Editing a minibinder against a predicted thioesterase

The starting design was a minibinder of 73 residues, modelled with one strand lying alongside a strand of its target, a predicted thioesterase from Pseudonocardiaceae. All the structures and binding verdicts here came from computation, and none was measured.

The binder began as: MKIRIEEKENEKKVFVGNWVFTFKKRGKNYALTAMQGRDLFNYSDYAFEALKYISKQTGKKYIPFAFPAEEEQ

The target, possibly one domain of the full protein, was: MTVVETIEGSGSKLVEDDDCATRWGNEGLHVLSTPSILGSMEKVCVDLMAPKLEPGEMTVGVDVQLAHLAPTPKGDTVTFEVVMRRDGRTIDVEFVATDSRGTVVSKGTHKRAIINKDRFLAKLAAMA

Co-folded model of the target and the binder:
């Protein structure tokens, strides 16, 4: 039997220029890009997990399954609600993102791993 | 980078690395509607390749979002 801890929380992101499809070459499309949804969801997970980690630990994303269901214009806010289930060094995430009107913008699943930061950075430095 | 495509009437799935990018037809264009994958460290490279491929196939420059690009008349 594995020990599973459930962590629930939320975080919001104001849609700004750098979050929009225009950054990806779609001039005039000031709407939240699908890649930006992934990044914002990861940040919410990172922030929620940080106080629960040991010194020297961090989390990294391993995989994702994400559906982008509705557009969100620049200037609107997207709220990410996550449920994280920690089993040892593995974290399984379910998320739903909604806009200020309650419209579901995105939903999916995500997996994160708890790692040692110094060891991970050393591996990156050795990749040349 | 190797790219594999699965096509249906209104959908194209682009496989790049350990990722699948699902594009659905919205008017004359294809919009990115779903992503699934592993190796998030290299995500940006794989996403860029998938978007470049769809742009080439549709004649549109990079389609990085889930809703119709029909507003591009």
């Amino acid at each position: 039997m594995t020990v599973v801890e459930t962590i629930e929380g939320s975080g919001s992101k104001l849609v700004e220029d750098d979050d929009c499809a225009t950054r990806w070459g779609n001039e005039g499309l000031h709407v939240l890009s699908t890649p930006s949804i992934l990044g914002s969801m990861e940040k919410v997970c990172v922030d929620l997990m940080a106080p629960k980690l040991e010194p020297g630990e961090m989390t990294v994303g391993v995989d994702v399954q994400l559906a982008h269901l509705a557009p969100t214009p620049k200037g609107d806010t997207v709220t990410f609600e996550v449920v994280m289930r920690r089993d040892g060094r593995t974290i399984d995430v379910e998320f739903v993102a909604t806009d200020s009107r309650g419209t579901v913008v995105s939903k999916g699943t995500h997996k994160r791993a708890i790692i040692n930061k110094d060891r991970f950075l050393a591996k990156l430095a050795a990749m040349a | 980078m190797k790219i594999r495509i699965e096509e249906k009437e209104n959908e194209k799935k682009v496989f790049v690395g350990n990722w699948v990018f699902t594009f659905k037809k919205r008017g004359k264009n294809y919009a990115l509607t779903a992503m699934q994958g592993r190796d998030l460290f290299n995500y940006s490279d794989y996403a860029f390749e998938a978007l470049k491929y769809i742009s080439k196939q549709t004649g549109k420059k990079y389609i990085p979002f889930a809703f119709p690009a029909e507003e591009e008349q």

The binder's fourth strand and the following loop made a ladder of backbone hydrogen bonds, from Thr33, Met35, Gly37 and Asp39 to the target's His68, Leu66, Val64 and Val62, respectively. From the binder's helix, Tyr43 met target Pro35 and Leu38, and Leu51 met target Trp24, while the binder's tail lay across nearby loops. Each variant was made from, and compared with, the best design so far, which I'll call the reference.

We begin with S44E, at a serine in the binder's helix that had no steady partner on the target. This edit made for a likely better binder than the starting design, and it was kept. The glutamate formed a salt bridge with target Arg23 and rested against target Trp24, although binder Tyr62 let go of that tryptophan. A longer, negatively charged side chain probably reached a positive charge that serine could not.

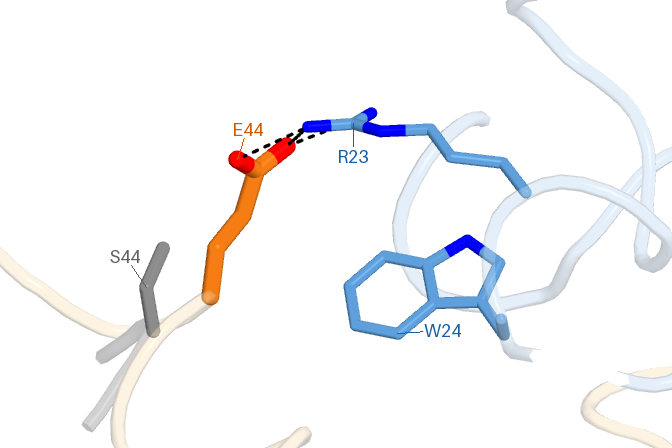
S44E beside target Arg23 and Trp24, with the old side chain in gray, the new one in orange and the target's residues in blue. These views use one predicted model apiece and draw its polar contacts as dashes; the text follows the consensus of the predictions, so the two can differ.

Next came A34L+G37L+R38E+L51F. In the binder, Ala34 had grazed target Leu66 and Ala67, Gly37 had paired with target Val64, Arg38 had brushed target Val62 and Asp63, and Leu51 had leaned on target Trp24. This variant was predicted to bind far worse and was dropped. It could not be placed reliably on the target. The strand edits may have disturbed the backbone pairing, but no single edit could be blamed.

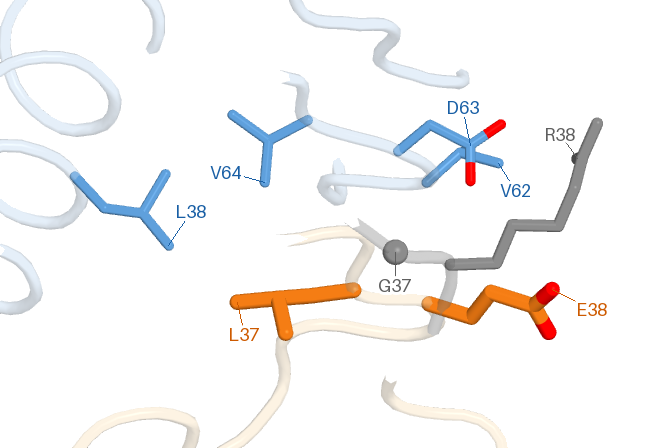
G37L and R38E, with target Leu38, Val62, Asp63 and Val64.

A66P changed an alanine in the binder's tail that lay against target His68 and Ala70. With it in the sequence, predicted affinity was higher, and the edit joined the reference. Proline kept both contacts and added target Leu69, while binder Leu32 lost a hydrogen bond from its backbone to target Thr34. The proline ring restricts the backbone, so it may have steadied the tail against this target loop.

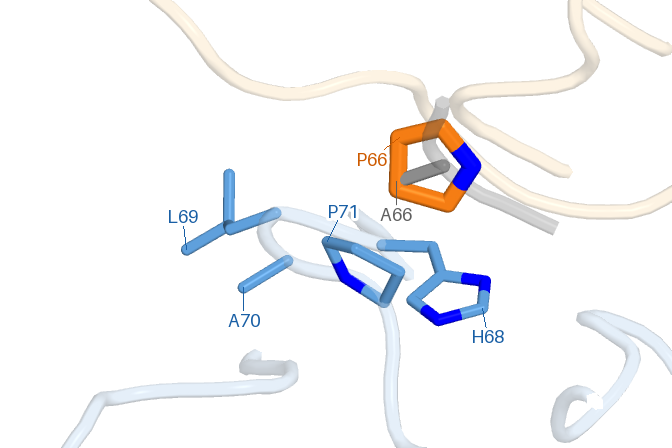
A66P, with target His68, Leu69, Ala70 and Pro71.

A47V enlarged an alanine in the binder's helix that touched target Pro35. The result was likely a poorer binder than the reference, which stayed as it was. Valine reached target Trp24 as well as Pro35, and binder Asp39 and Tyr43 gained hydrogen bonds to the target's backbone. These added contacts did not explain the decline.

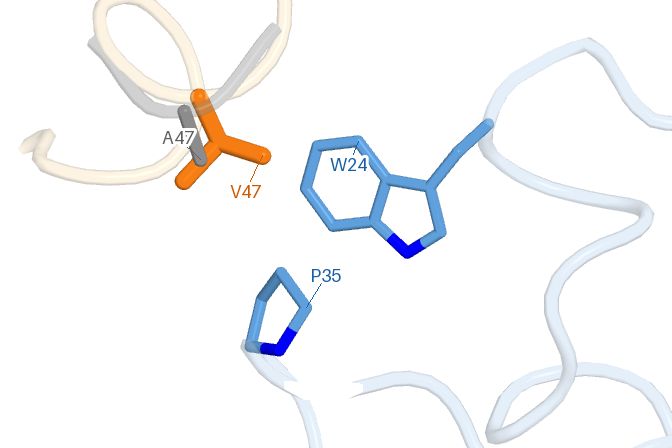
A47V, with target Trp24 and Pro35.

Now consider A34V+L40H+Y43F+K61H. Binder Ala34 had only skimmed the target strand, and Lys61 had skimmed target Asn26. Binder Leu40 had covered target Gly61 and Asp63, while Tyr43 had touched target Pro35 and Leu38 and hydrogen-bonded to the backbone of target Gly39. The variant was computed to bind far worse and was set aside. Histidine found a hydrogen bond to target Glu42, but phenylalanine, lacking a hydroxyl, lost the one to Gly39. That loss, or a polar ring in place of leucine, may have contributed.

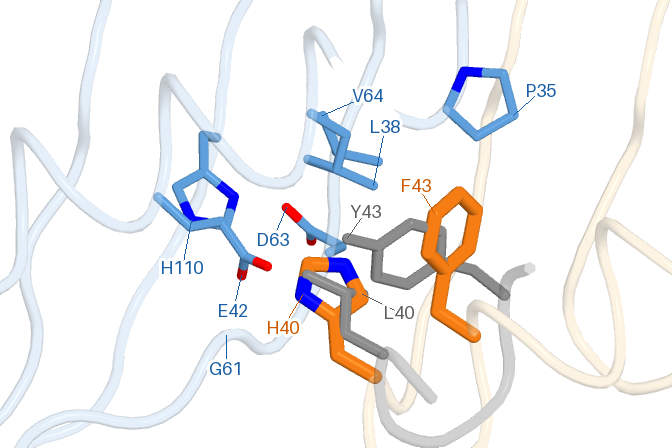
L40H and Y43F, with target Pro35, Leu38, Glu42, Gly61, Asp63 and Val64.

Y43P changed that same binder tyrosine alone, with its hold on target Pro35, Leu38 and Gly39. Once proline was there, expected affinity was far lower, so the tyrosine stayed. Proline touched only target Leu38, and binder Leu40 and Tyr62 lost contacts too. Besides removing the aromatic ring and hydroxyl, it may have distorted the helix.

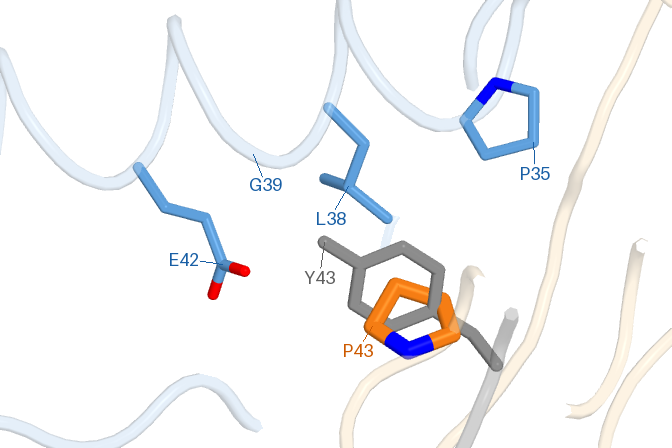
Y43P, with target Pro35, Leu38, Gly39 and Glu42.

Then came L32Q+A47V+K61R+I63Y. Binder Leu32 had rested on target Thr34 and Ala47 on target Pro35, while Lys61 and Ile63 had just reached target Asn26. Together the edits gave a likely better binder, and all four were carried forward. Binder Gln32 hydrogen-bonded to target Thr34, Arg61 did so to target Asn26, and Tyr63 settled against target Leu29. Binder Val47 stayed on target Pro35, while Leu51 and Tyr62 left target Trp24. Matching polar groups with polar partners plausibly helped, but the credit belonged to the set, which included an edit that had been unfavorable alone.

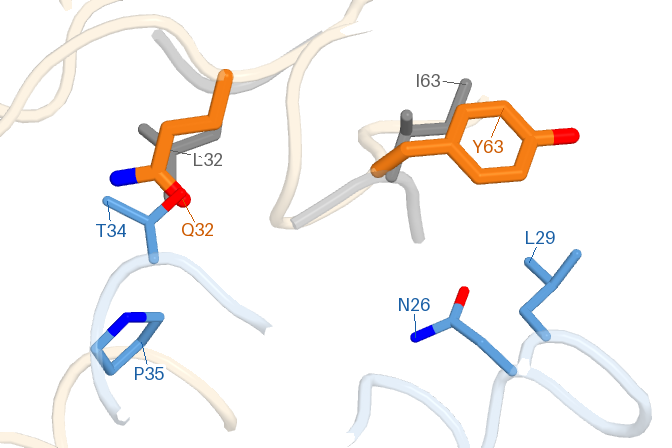
L32Q and I63Y, with target Asn26, Leu29, Thr34 and Pro35.

Q32Y+T33L+G37E+L40S ran along the binder's pairing strand and the loop beyond. Gln32 had bonded to target Thr34, Thr33 and Gly37 had been rungs of the backbone ladder, and Leu40 had covered target Gly61, Asp63 and Val64. This variant was predicted to bind far worse and was discarded. No dependable binding arrangement emerged. Replacing the glycine was again a suspect, though only one of several.

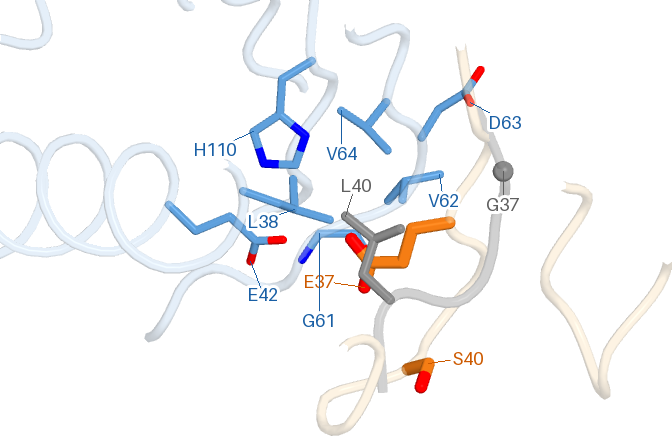
L40S and G37E, with target residues including Gly61, Val62, Asp63 and Val64.

Q32D+R38E put acids where binder Gln32 had bonded to target Thr34 and Arg38 had brushed target Val62 and Asp63. With both present, modelled affinity was far lower, and neither was kept. The new residues held the same contacts, and only binder Leu40's contact with target Val64 disappeared, so the contacts explained little. Added negative charge, particularly near target Asp63, was one possible cause.

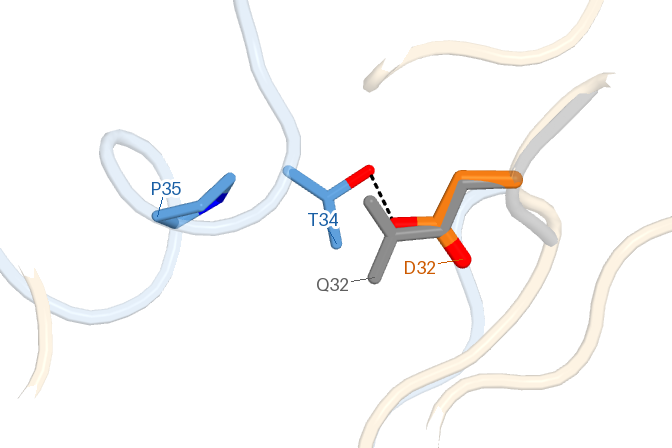
Q32D, with target Thr34 and Pro35.

G37D changed only the binder glycine whose backbone paired with target Val64. It gave a likely far poorer binder, and the reference stood. As with leucine and glutamate here, no trustworthy placement was found, but this time one edit was enough. Glycine has no side chain and permits unusual backbone angles, so this position probably needed that small size or freedom.

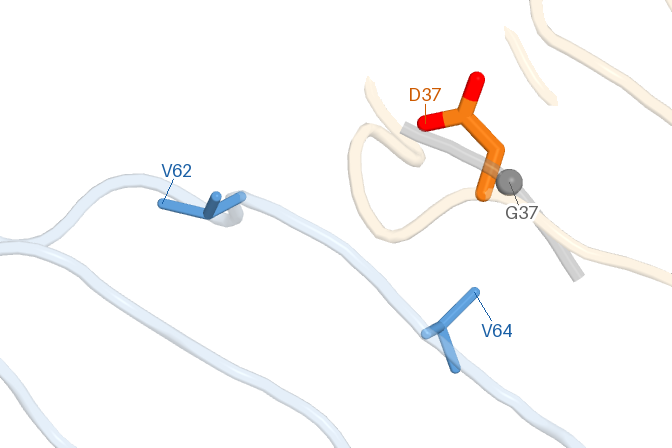
G37D laid onto the earlier design's pose, with target Val62 and Val64.

Q32V+Q36E+E44W+F65Q spanned the binder's strand, helix and tail. The old residues had engaged, in order, target Thr34, target Gln65, target Arg23 and Trp24, and a nonpolar target patch of Ala21, Leu29 and Val31. The variant was expected to bind far worse and was not retained. Its position on the target was too uncertain to read contacts from. Giving up a hydrogen-bonding amide, a salt-bridging acid and a hydrophobic ring together may have been too much.

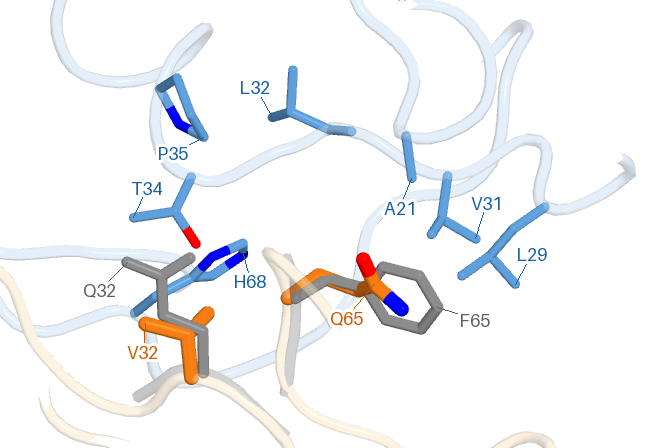
F65Q and Q32V, with target residues including Ala21, Leu29, Val31 and Thr34.

Y30W exchanged aromatic rings at a binder strand position with no lasting target contact. With tryptophan there, predicted affinity was about unchanged, and the reference was left alone. The new ring found no partner either, which probably explained the result. Elsewhere, binder Pro66 and Pro68 picked up target Pro71, while Gln32 lost its bond to target Thr34 and Leu40 left target Val64.

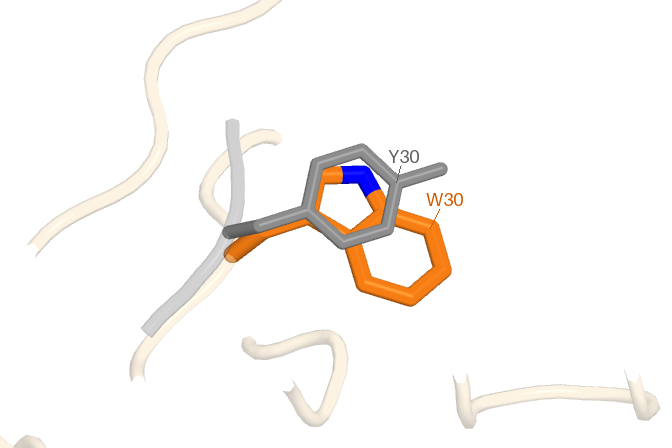
Y30W, with no target residue near enough to be drawn.

L40V+R61H altered the binder leucine over target Gly61, Asp63 and Val64, and the arginine bonded to target Asn26. This variant was computed to bind worse and was dropped. Valine only grazed target Gly61 and Val62, and histidine held no steady contact. Both replacements seemed to lack reach, though their effects could not be separated.

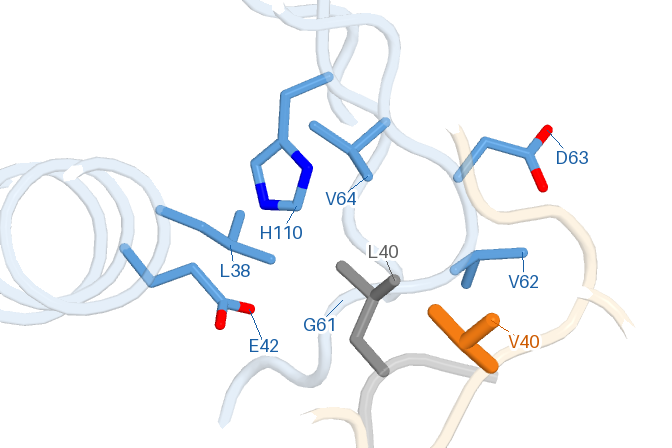
L40V, with target residues including Gly61, Val62, Asp63 and Val64.

Take Q32L+L40P+Y43P+P66F next. Binder Gln32 had engaged target Thr34, Leu40 the target strand, Tyr43 target Leu38 and Gly39, and Pro66 target His68 through Ala70. Once these edits were in, expected affinity was far lower, and none was kept. The hydrogen bonds to target Thr34 and Gly39 vanished, and binder Pro40 scarcely reached target Gly61, although Phe66 added target Pro71. Y43P had been costly alone and probably contributed again.

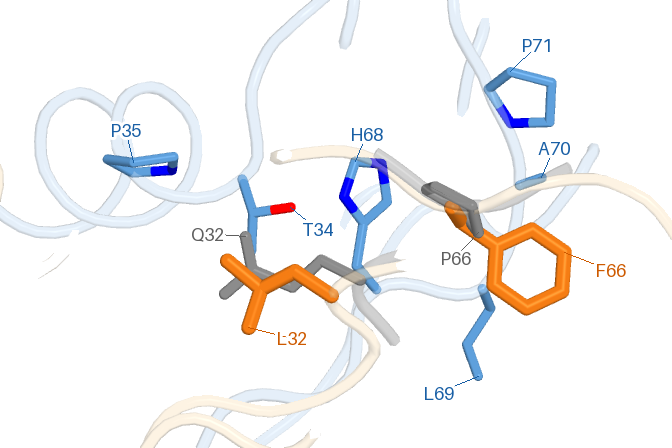
P66F and Q32L, with target Thr34, Pro35 and His68 through Pro71.

Y30W+L51F changed two binder residues, in the strand and the helix, neither of which steadily touched the target in the reference. The pair made a likely far better binder and became the new reference. Trp30 still had no partner, but Phe51 lay against target Trp24 and Pro35. Binder Val47 also reached that tryptophan, and Tyr62 and Pro64 engaged target Asn26 as Arg61 released it. Since Y30W alone had changed little, L51F was the probable source of the gain, its broad ring filling space that leucine had left open. In its earlier appearance, the accompanying strand edits may have masked any benefit.

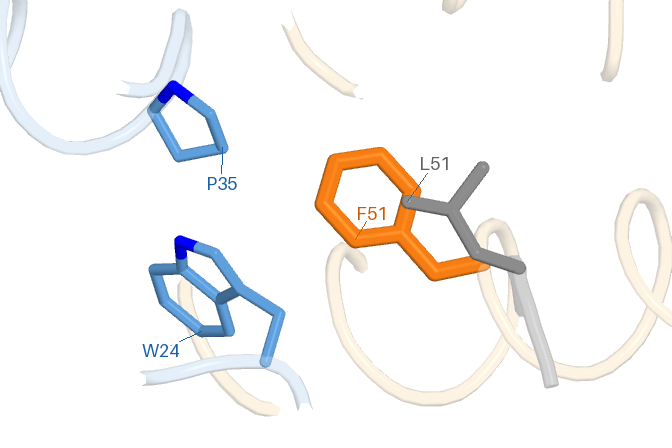
L51F, with target Trp24 and Pro35.

P66L replaced the binder proline lying along target His68, Leu69 and Ala70. The variant was predicted to bind far worse, so proline stayed. Leucine met target Leu29 instead, binder Tyr63 lost that same partner, and binder Gln32 and Tyr62 lost their hydrogen bonds to the target. The tail appeared to have shifted, consistent with proline having held its shape.

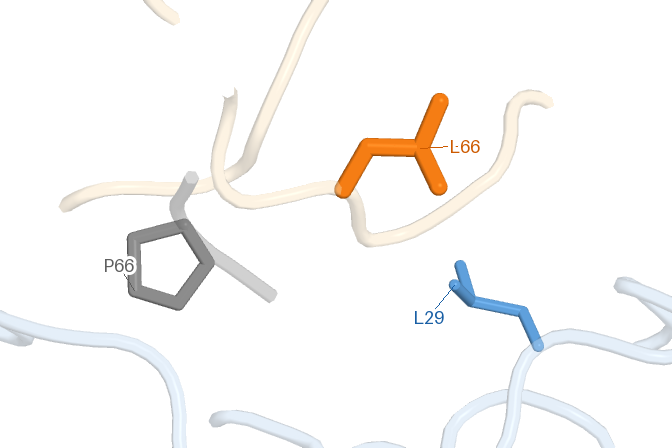
P66L, with the old binder laid onto the new pose beside target Leu29.

Then there was A34E+F41Y+E44S+P66R. Binder Ala34 had skimmed target Leu66 through His68, Phe41 had touched target Leu124, Glu44 had held target Arg23 and Trp24, and Pro66 had lined target His68 through Ala70. With these edits, computed affinity was far lower, and they were rejected. No reliable complex emerged. Losing both the glutamate and the proline, each favorable when introduced alone, was a plausible cause.

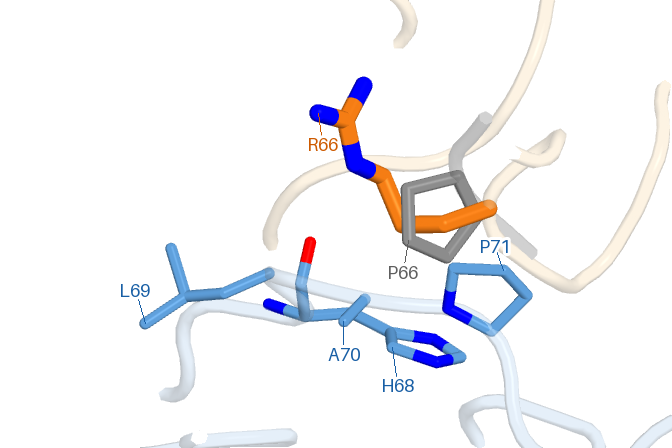
P66R, with target His68, Leu69, Ala70 and Pro71.

The best design overall therefore carried Y30W+L32Q+S44E+A47V+L51F+K61R+I63Y+A66P. It was predicted to bind far better than the start, with a confidently modelled interface.

Its sequence was: MKIRIEEKENEKKVFVGNWVFTFKKRGKNWAQTAMQGRDLFNYEDYVFEAFKYISKQTGKRYYPFPFPAEEEQ

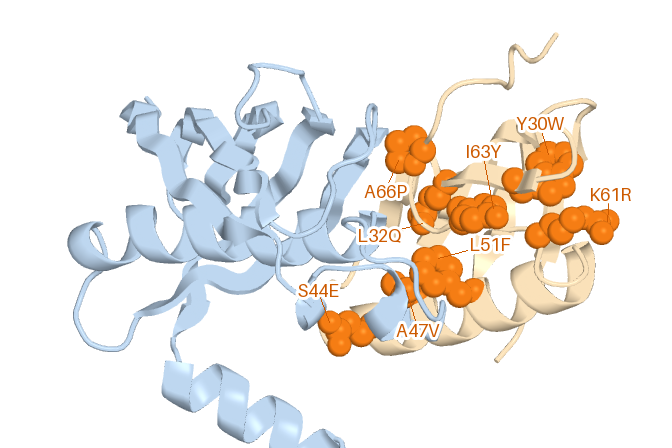
The whole final complex, with the target in pale blue, the binder in pale orange and the side chains that differ from the start as orange spheres.

So what did this target want from a binder? The predictions favored backbone pairing along target Val62 to His68, with glycine at binder position 37 and leucine at 40. In the binder's helix they favored tyrosine at 43, glutamate at 44 facing target Arg23, and phenylalanine at 51 over target Trp24 and Pro35. In its tail they favored proline at 66. With less direct support, they also favored a neutral amide at 32 beside target Thr34, and aromatic rings at 63 and 65 around target Leu29. They argued against replacing binder Gly37 or Pro66, against proline at 43 and, from combined edits only, against acids at 32 and 38 or shorter or polar residues at 40.